Client: The target is a bacterial SnoaL-like domain-containing protein: MQRQYFGVIYAGKAENKIDNQTRINMSTQNFAKEWINSWNSHNLEEILSHYSEDIEITTPMIKLATGSDTDILKGKENVANYWKRALDKIPSLHFELYDVTYGVNSIAIYYKSVMNKKAIEVMFFDQNGKVNKMFAHYTE

The starting nanobody, numbered sequentially along its chain, is: QVQLVESGGGLVRTGGSLRLSCAASGSNLKDYIWKWYRQAPGLQREWIATIFSDGVVYYASSVEGRFTGSRENEETVYLYLNNLEPEDTAVYYCEVGKFGDEKKYWGQGTQVTVSS

The predicted pose of the binder on its target:
């Protein structure tokens, strides 16, 4: 299954600005849906396909789940291990997409997360359309 | 105001088991997150486990597979220590706090001693 990614959006072949902007908006909506679906499928490989090798995630959950002194986890291997543990611990994990907003080379995904919390993921894309920085926010 | 009391520590042989308890008094703790730490003499306090409000538990790699955390109710959590080794000798502390709040409450600790 070919996955839409942000790099395709920037390389767009649309002949006019309106068509190109429409395609960009549809592509970012598709990214958010595919991201949510990858988590709901509990498919770690599919989840990780959205991210670069040098991904950095910042989240209040890292200290809680790992006892780390920092809120930042760096590198795809470390992030993969962290998320594998989360998927193993929460077999009922299911995200519900609420809304998507756009920023400069970035997207914010608003969704229902674990522990009945609402969350916002702010994600930044590299030149290949992969997420290389992600900031997680949760309701109290 | 929350007060915590750990209990269940003691002296046990290598390979033995203990159950630690942490009991809270005070406010409604339904949405609070509980942690277990331990500290051996002269060492830094080491995170052992986090028990989330929905019952999900994460462990330090040093104890995973041997220790089990559980939530008895809104006021009590347990830490089951199995296959204990001398390196597990420490004072074990519980901590409780609300997600997103920097204020944390700690207990006095309970001593676990594992003999060869």
């Amino acid at each position: 299954m070919q996955r839409q990614y942000f790099g395709v959006i920037y390389a767009g072949k649309a002949e006019n600005k309106i068509d190109n902007q429409t395609r960009i908006n549809m592509s970012t909506q598709n990214f958010a849906k595919e991201w949510i679906n990858s988590w709901n499928s509990h498919n770690l490989e599919e989840i990780l396909s959205h991210y670069s090798e040098d991904i950095e995630i910042t989240t209040p959950m890292i200290k809680l789940a790992t006892g780390s002194d920092t809120d930042i986890l760096k590198g795809k291997e470390n992030v993969a291990n962290y998320w594998k543990r989360a998927l193993d611990k929460i077999p009922s994990l299911h995200f519900e997409l609420y809304d998507v907003t756009y920023g400069v080379n970035s997207i914010a995904i608003y969704y229902k997360s674990v522990m009945n919390k609402k969350a916002i993921e702010v994600m930044f894309f590299d030149q290949n359309g992969k997420v290389n920085k992600m900031f997680a926010h949760y309701t109290e | 105001q929350v007060q915590l009391v750990e209990s269940g520590g003691g002296l046990v042989r290598t390979g033995g088991s203990l159950r630690l308890s942490c009991a809270a008094s005070g406010s409604n703790l339904k949405d609070y997150i509980w942690k277990w730490y331990r500290q051996a003499p002269g060492l830094q306090r080491e995170w052992i486990a986090t028990i989330f409000s929905d019952g999900v538990v994460y462990y330090a790699s040093s104890v995973e597979g041997r220790f089990t955390g559980s939530r008895e109710n809104e006021e009590t959590v347990y830490l089951y220590l199995n296959n204990l080794e001398p390196e597990d000798t420490a004072v074990y502390y519980c901590e409780v706090g609300k997600f997103g709040d920097e204020k944390k409450y700690w207990g006095q600790g309970t001593q676990v001693t594992v003999s060869s």

Consultant: Every structure and binding effect here is computed, and none is measured.

Client: For the first round, evaluate phenylalanine in place of the binder's Tyr58, in CDR2.

Consultant: It probably outperforms the starting design and becomes the baseline. The ring keeps the target's Ala65 and Lys89 and adds Ala86, although binder Val57 loses a backbone hydrogen bond to Lys89. Shedding the hydroxyl plausibly suits these small, nonpolar helical alanines.

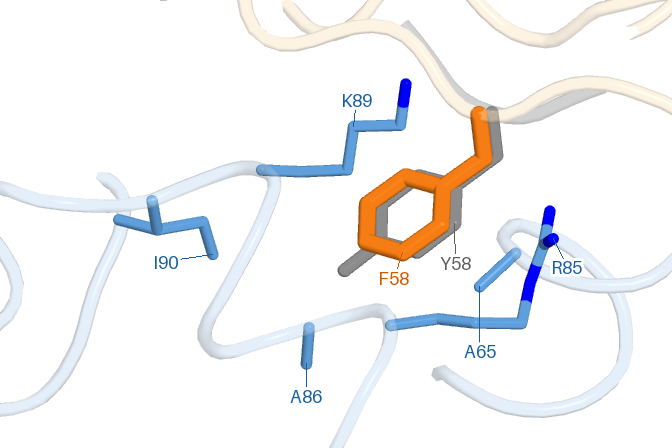
Phenylalanine (orange) in place of Tyr58 (gray), with target Ala65, Ala86 and Lys89 (blue). Dashes in these pictures mark polar contacts in a single prediction; a bond that most other predictions lack is treated as absent in the text.

Client: How would lysine in place of Phe58 change the interaction?

Consultant: It is predicted to weaken it greatly. No reliable pose emerges, but I infer that a flexible, charged chain cannot substitute for the ring against target Ala65, Ala86 and Lys89.

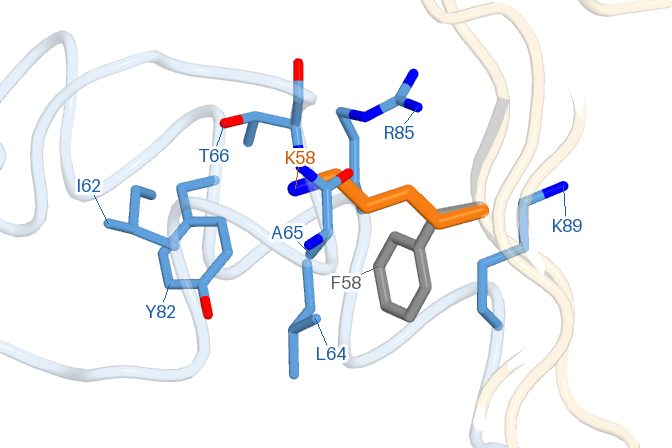
Lysine in place of Phe58, overlaid on the earlier pose, near target Ala65, Arg85 and Lys89.

Client: Is isoleucine in place of Phe58 expected to increase affinity?

Consultant: No; a large decrease is expected, and the binder's placement becomes uncertain. Isoleucine is nonpolar but short and branched, so it may not span the target's two alanines.

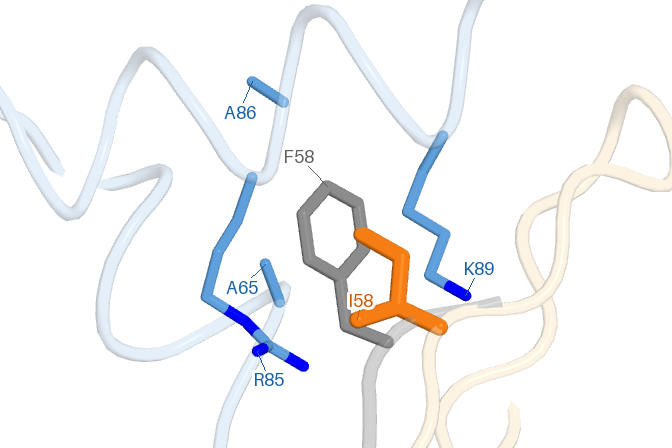
Isoleucine in place of Phe58, with target Ala65, Ala86 and Lys89.

Client: Evaluate leucine in place of Gly100, in CDR3.

Consultant: It probably beats the baseline, so it carries forward alongside Phe58. Glycine only grazes the target's Glu140, whereas leucine rests against Pro60, Tyr138 and Glu140, apparently covering unused nonpolar surface.

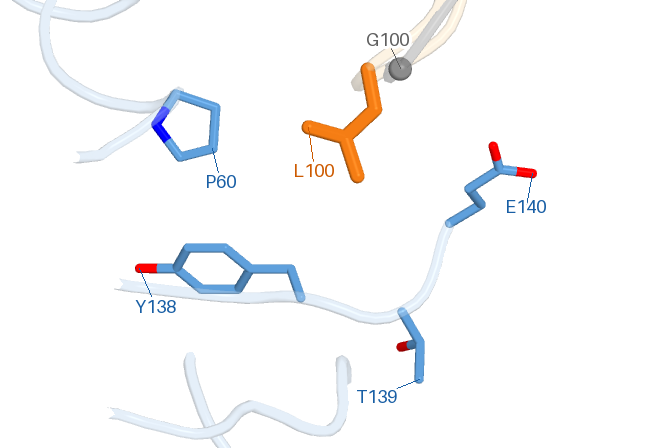
Leucine in place of Gly100, with target Pro60, Tyr138 and Glu140.

Client: What would serine in place of Ile33, in CDR1, do?

Consultant: It would sharply weaken predicted binding, leaving no dependable pose. Isoleucine helps enclose the target's helical Leu64, and a small polar residue presumably leaves a gap there.

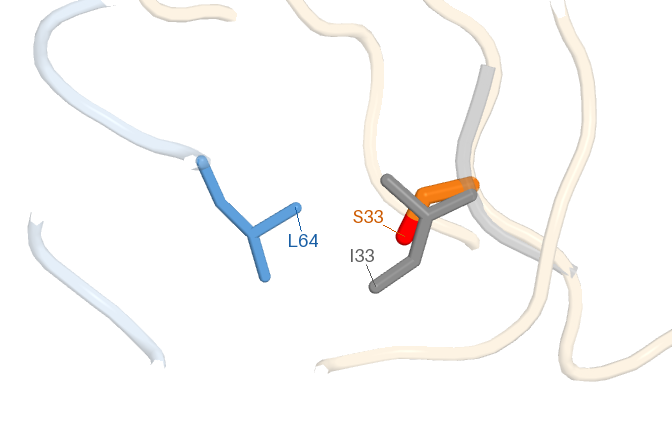
Serine in place of Ile33, overlaid on the earlier pose, beside target Leu64.

Client: Should glutamate in place of Phe58 raise affinity?

Consultant: No; a steep drop is expected, with no trustworthy pose. Although the target's Arg85 and Lys89 offer positive charge nearby, that seemingly cannot compensate for losing the ring against Ala65 and Ala86.

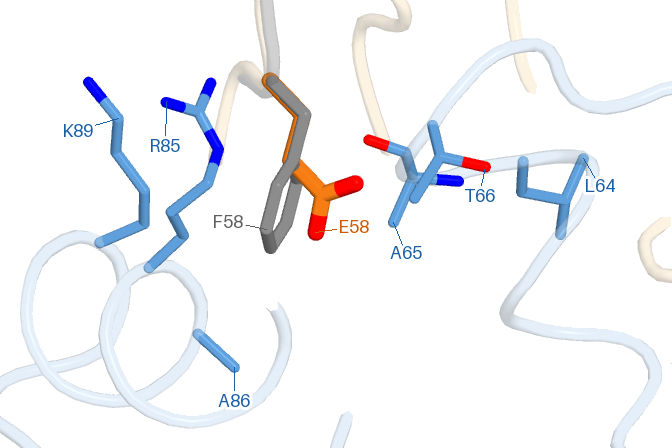
Glutamate in place of Phe58, overlaid on the earlier pose, near target Ala65, Arg85 and Lys89.

Client: How does phenylalanine in place of Tyr59, in CDR2, compare?

Consultant: It probably matches the baseline, which stays. Both residues hydrogen-bond to target Arg85 through their backbone, so the hydroxyl looks dispensable. Elsewhere, binder Asp54 gains contact with target Met115, while binder Leu100 loses target Tyr138.

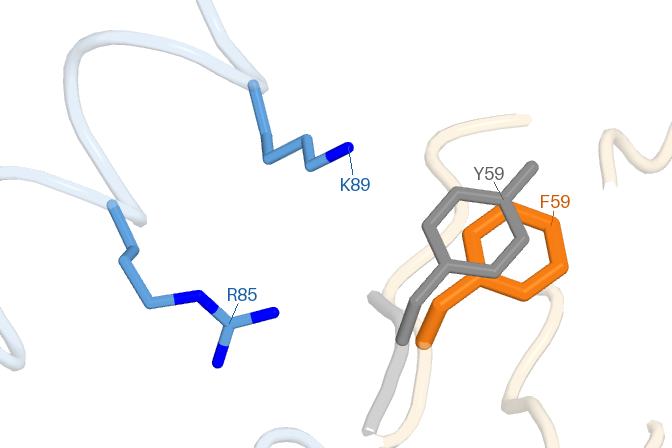
Phenylalanine in place of Tyr59, with target Arg85 and Lys89.

Client: How would arginine in place of Leu100 affect the interaction?

Consultant: It is predicted to weaken it. Arginine forms a salt bridge with target Glu140 but gives up leucine's packing against Pro60 and Tyr138. Salt bridges compete with water, and this one seems a poor trade.

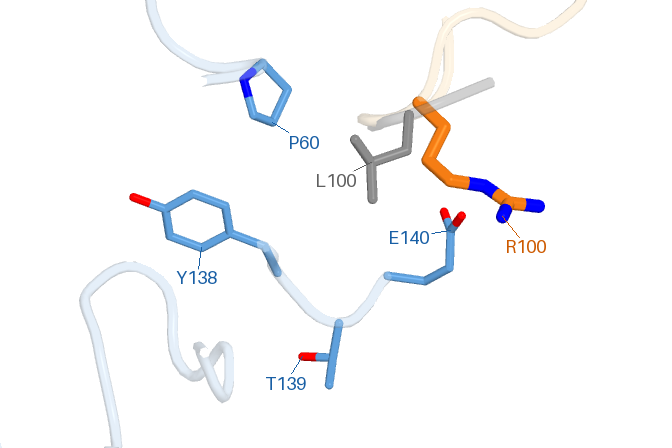
Arginine in place of Leu100, with target Pro60, Tyr138 and Glu140.

Client: With Leu100 now present, is isoleucine in place of Phe58 expected to help?

Consultant: No; a large decrease is again expected, with the pose unresolved. The added CDR3 packing apparently cannot offset losing the ring against target Ala65, Ala86 and Lys89.

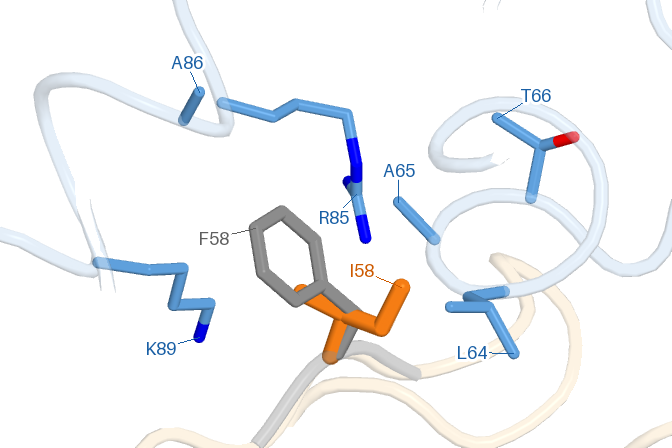
Isoleucine in place of Phe58, overlaid on the earlier pose, near target Ala65, Ala86 and Lys89.

Client: Evaluate tryptophan in place of Phe52, in CDR2.

Consultant: It probably falls far below the baseline, and no convincing complex emerges. Phenylalanine nestles among the target's Met61, Leu64 and Met115, where a larger ring system may not fit.

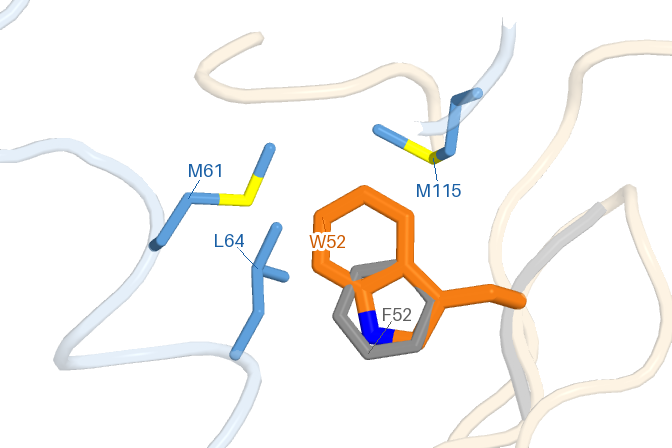
Tryptophan in place of Phe52, overlaid on the earlier pose, with target Met61, Leu64 and Met115.

Client: How would asparagine in place of Phe52 change things?

Consultant: It would greatly weaken the modelled interaction, again without a reliable pose. A small polar amide is a poor partner for those three greasy target residues. Together with tryptophan, this suggests that both size and nonpolar character matter.

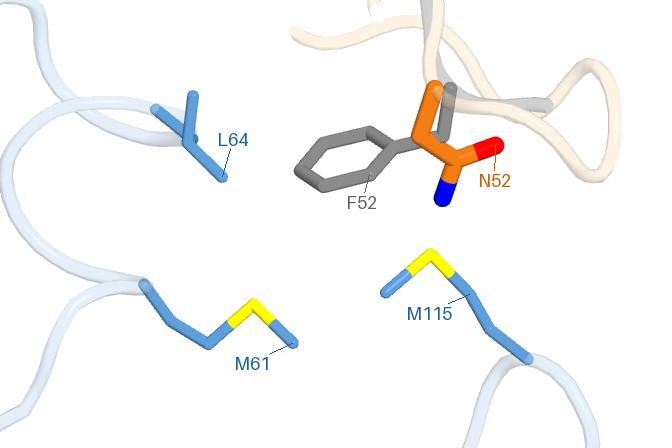
Asparagine in place of Phe52, overlaid on the earlier pose, with target Met61, Leu64 and Met115.

Client: Is tryptophan in place of Ser53, in CDR2, expected to increase affinity?

Consultant: No; little change is expected, so serine stays. Serine only brushes target Met115, while tryptophan hydrogen-bonds to its backbone and lies against Met115 and Lys117. However, binder Glu64 loses its salt bridge with target Arg85, possibly cancelling the gain.

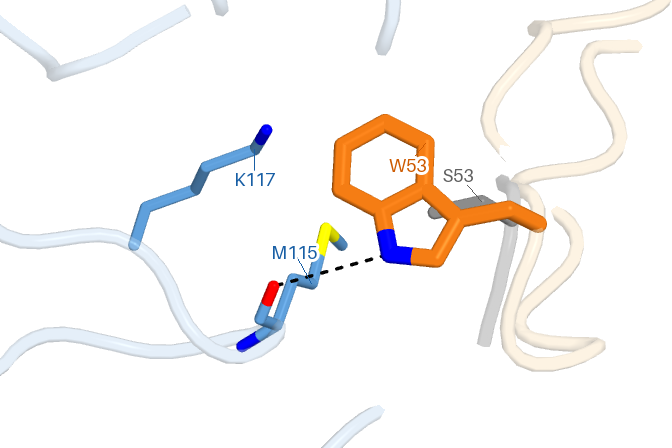
Tryptophan in place of Ser53, with target Met115 and Lys117.

Client: Assess leucine in place of Thr50, in CDR2.

Consultant: It probably underperforms the baseline badly, and its pose is uncertain. Threonine both touches target Leu64 and hydrogen-bonds to its backbone. Leucine's side chain cannot form that bond and may also crowd the site.

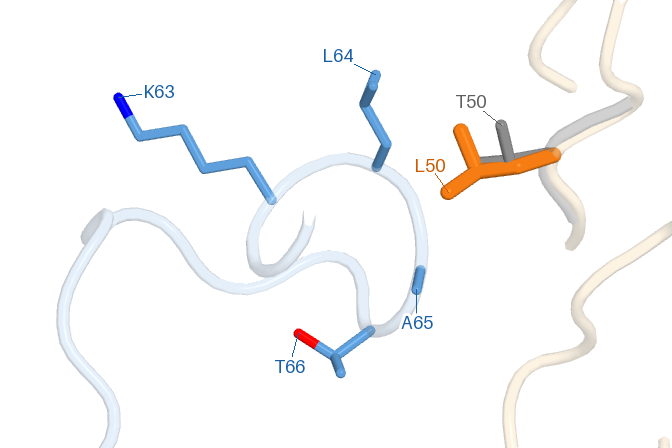
Leucine in place of Thr50, overlaid on the earlier pose, near target Leu64 and Ala65.

Client: How would tyrosine in place of Leu100 alter binding?

Consultant: It is predicted to weaken it greatly. Tyrosine loses leucine's contacts with target Pro60 and Tyr138 and only skims Glu140, although binder Asp54 picks up target Met115. The rigid ring may be unable to settle where leucine does.

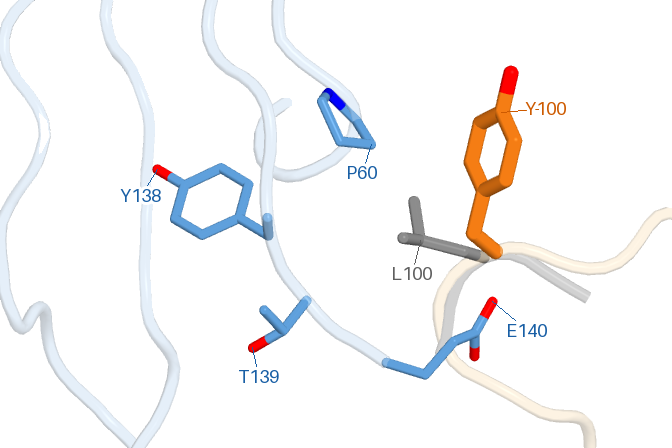
Tyrosine in place of Leu100, with target Pro60, Tyr138 and Glu140.

Client: Is tyrosine in place of Phe99, in CDR3, expected to improve affinity?

Consultant: No; a large decrease is expected. The ring keeps target Met61, Leu64, Lys117 and Tyr138, gains Pro60 and Glu140, and loses Met115, while binder Leu100 loses target Tyr138. These shifts don't readily explain so large a drop, though burying a hydroxyl could be costly.

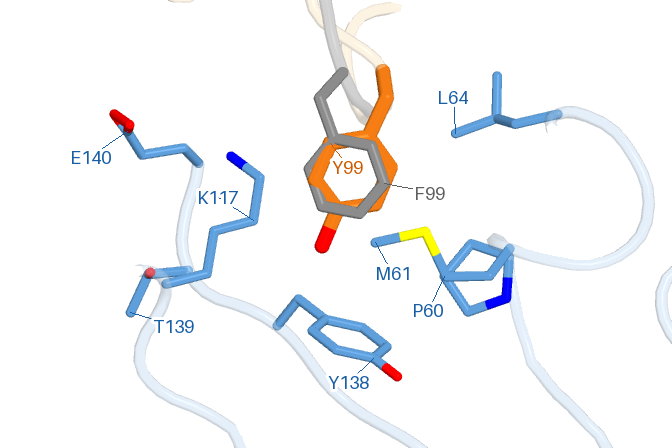
Tyrosine in place of Phe99, with target Pro60, Met61, Leu64, Lys117, Tyr138 and Glu140.

Client: Evaluate methionine in place of Phe58.

Consultant: It probably falls well short of the baseline, with no credible pose. Methionine is long and nonpolar, so I infer that target Ala65, Ala86 and Lys89 favor a flat aromatic ring specifically.

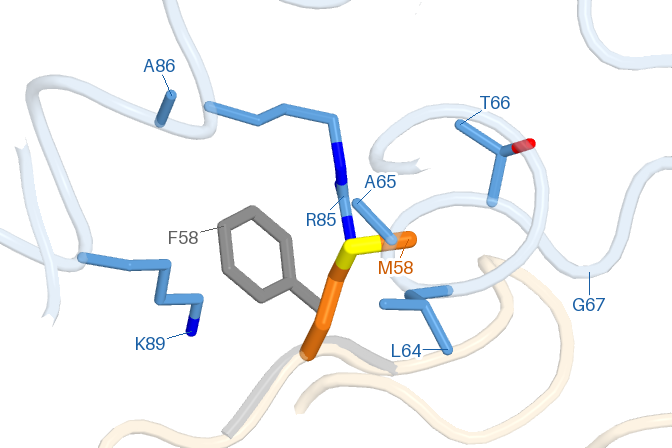
Methionine in place of Phe58, overlaid on the earlier pose, near target Ala65, Ala86 and Lys89.

Client: Which design is best overall?

Consultant: The one combining Phe58 and Leu100, which is predicted to bind far better than the start, with a confidently modelled interface: QVQLVESGGGLVRTGGSLRLSCAASGSNLKDYIWKWYRQAPGLQREWIATIFSDGVVFYASSVEGRFTGSRENEETVYLYLNNLEPEDTAVYYCEVGKFLDEKKYWGQGTQVTVSS

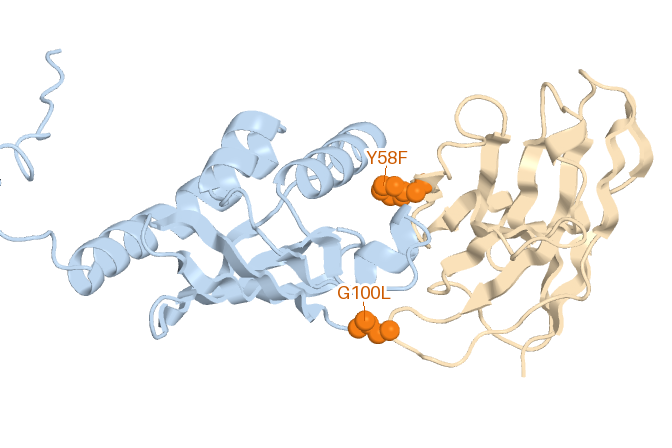
The final complex, with the target pale blue, the binder pale orange, and Phe58 and Leu100 as orange spheres.

Client: What does this target want from a binder?

Consultant: The predictions favor close-fitting, largely nonpolar packing around the target's Leu64. On the binder, that means branched Ile33, hydrogen-bonding Thr50, and plain phenyl rings at 52 and 99. They also favor an aromatic residue at 58, preferably phenylalanine, against target Ala65, Ala86 and Lys89, and a medium aliphatic one, leucine, at 100 against target Pro60 and Tyr138. Binder Lys35, Trp47, Val56 and Glu64 contribute contacts but are untested, while positions 53 and 59 tolerate the replacements tried.

The predictions argue against non-aromatic residues at 58, small polar ones at 33 or 52, extra bulk at 50 or 52, tyrosine at 99 or 100, and trading nonpolar packing for a salt bridge.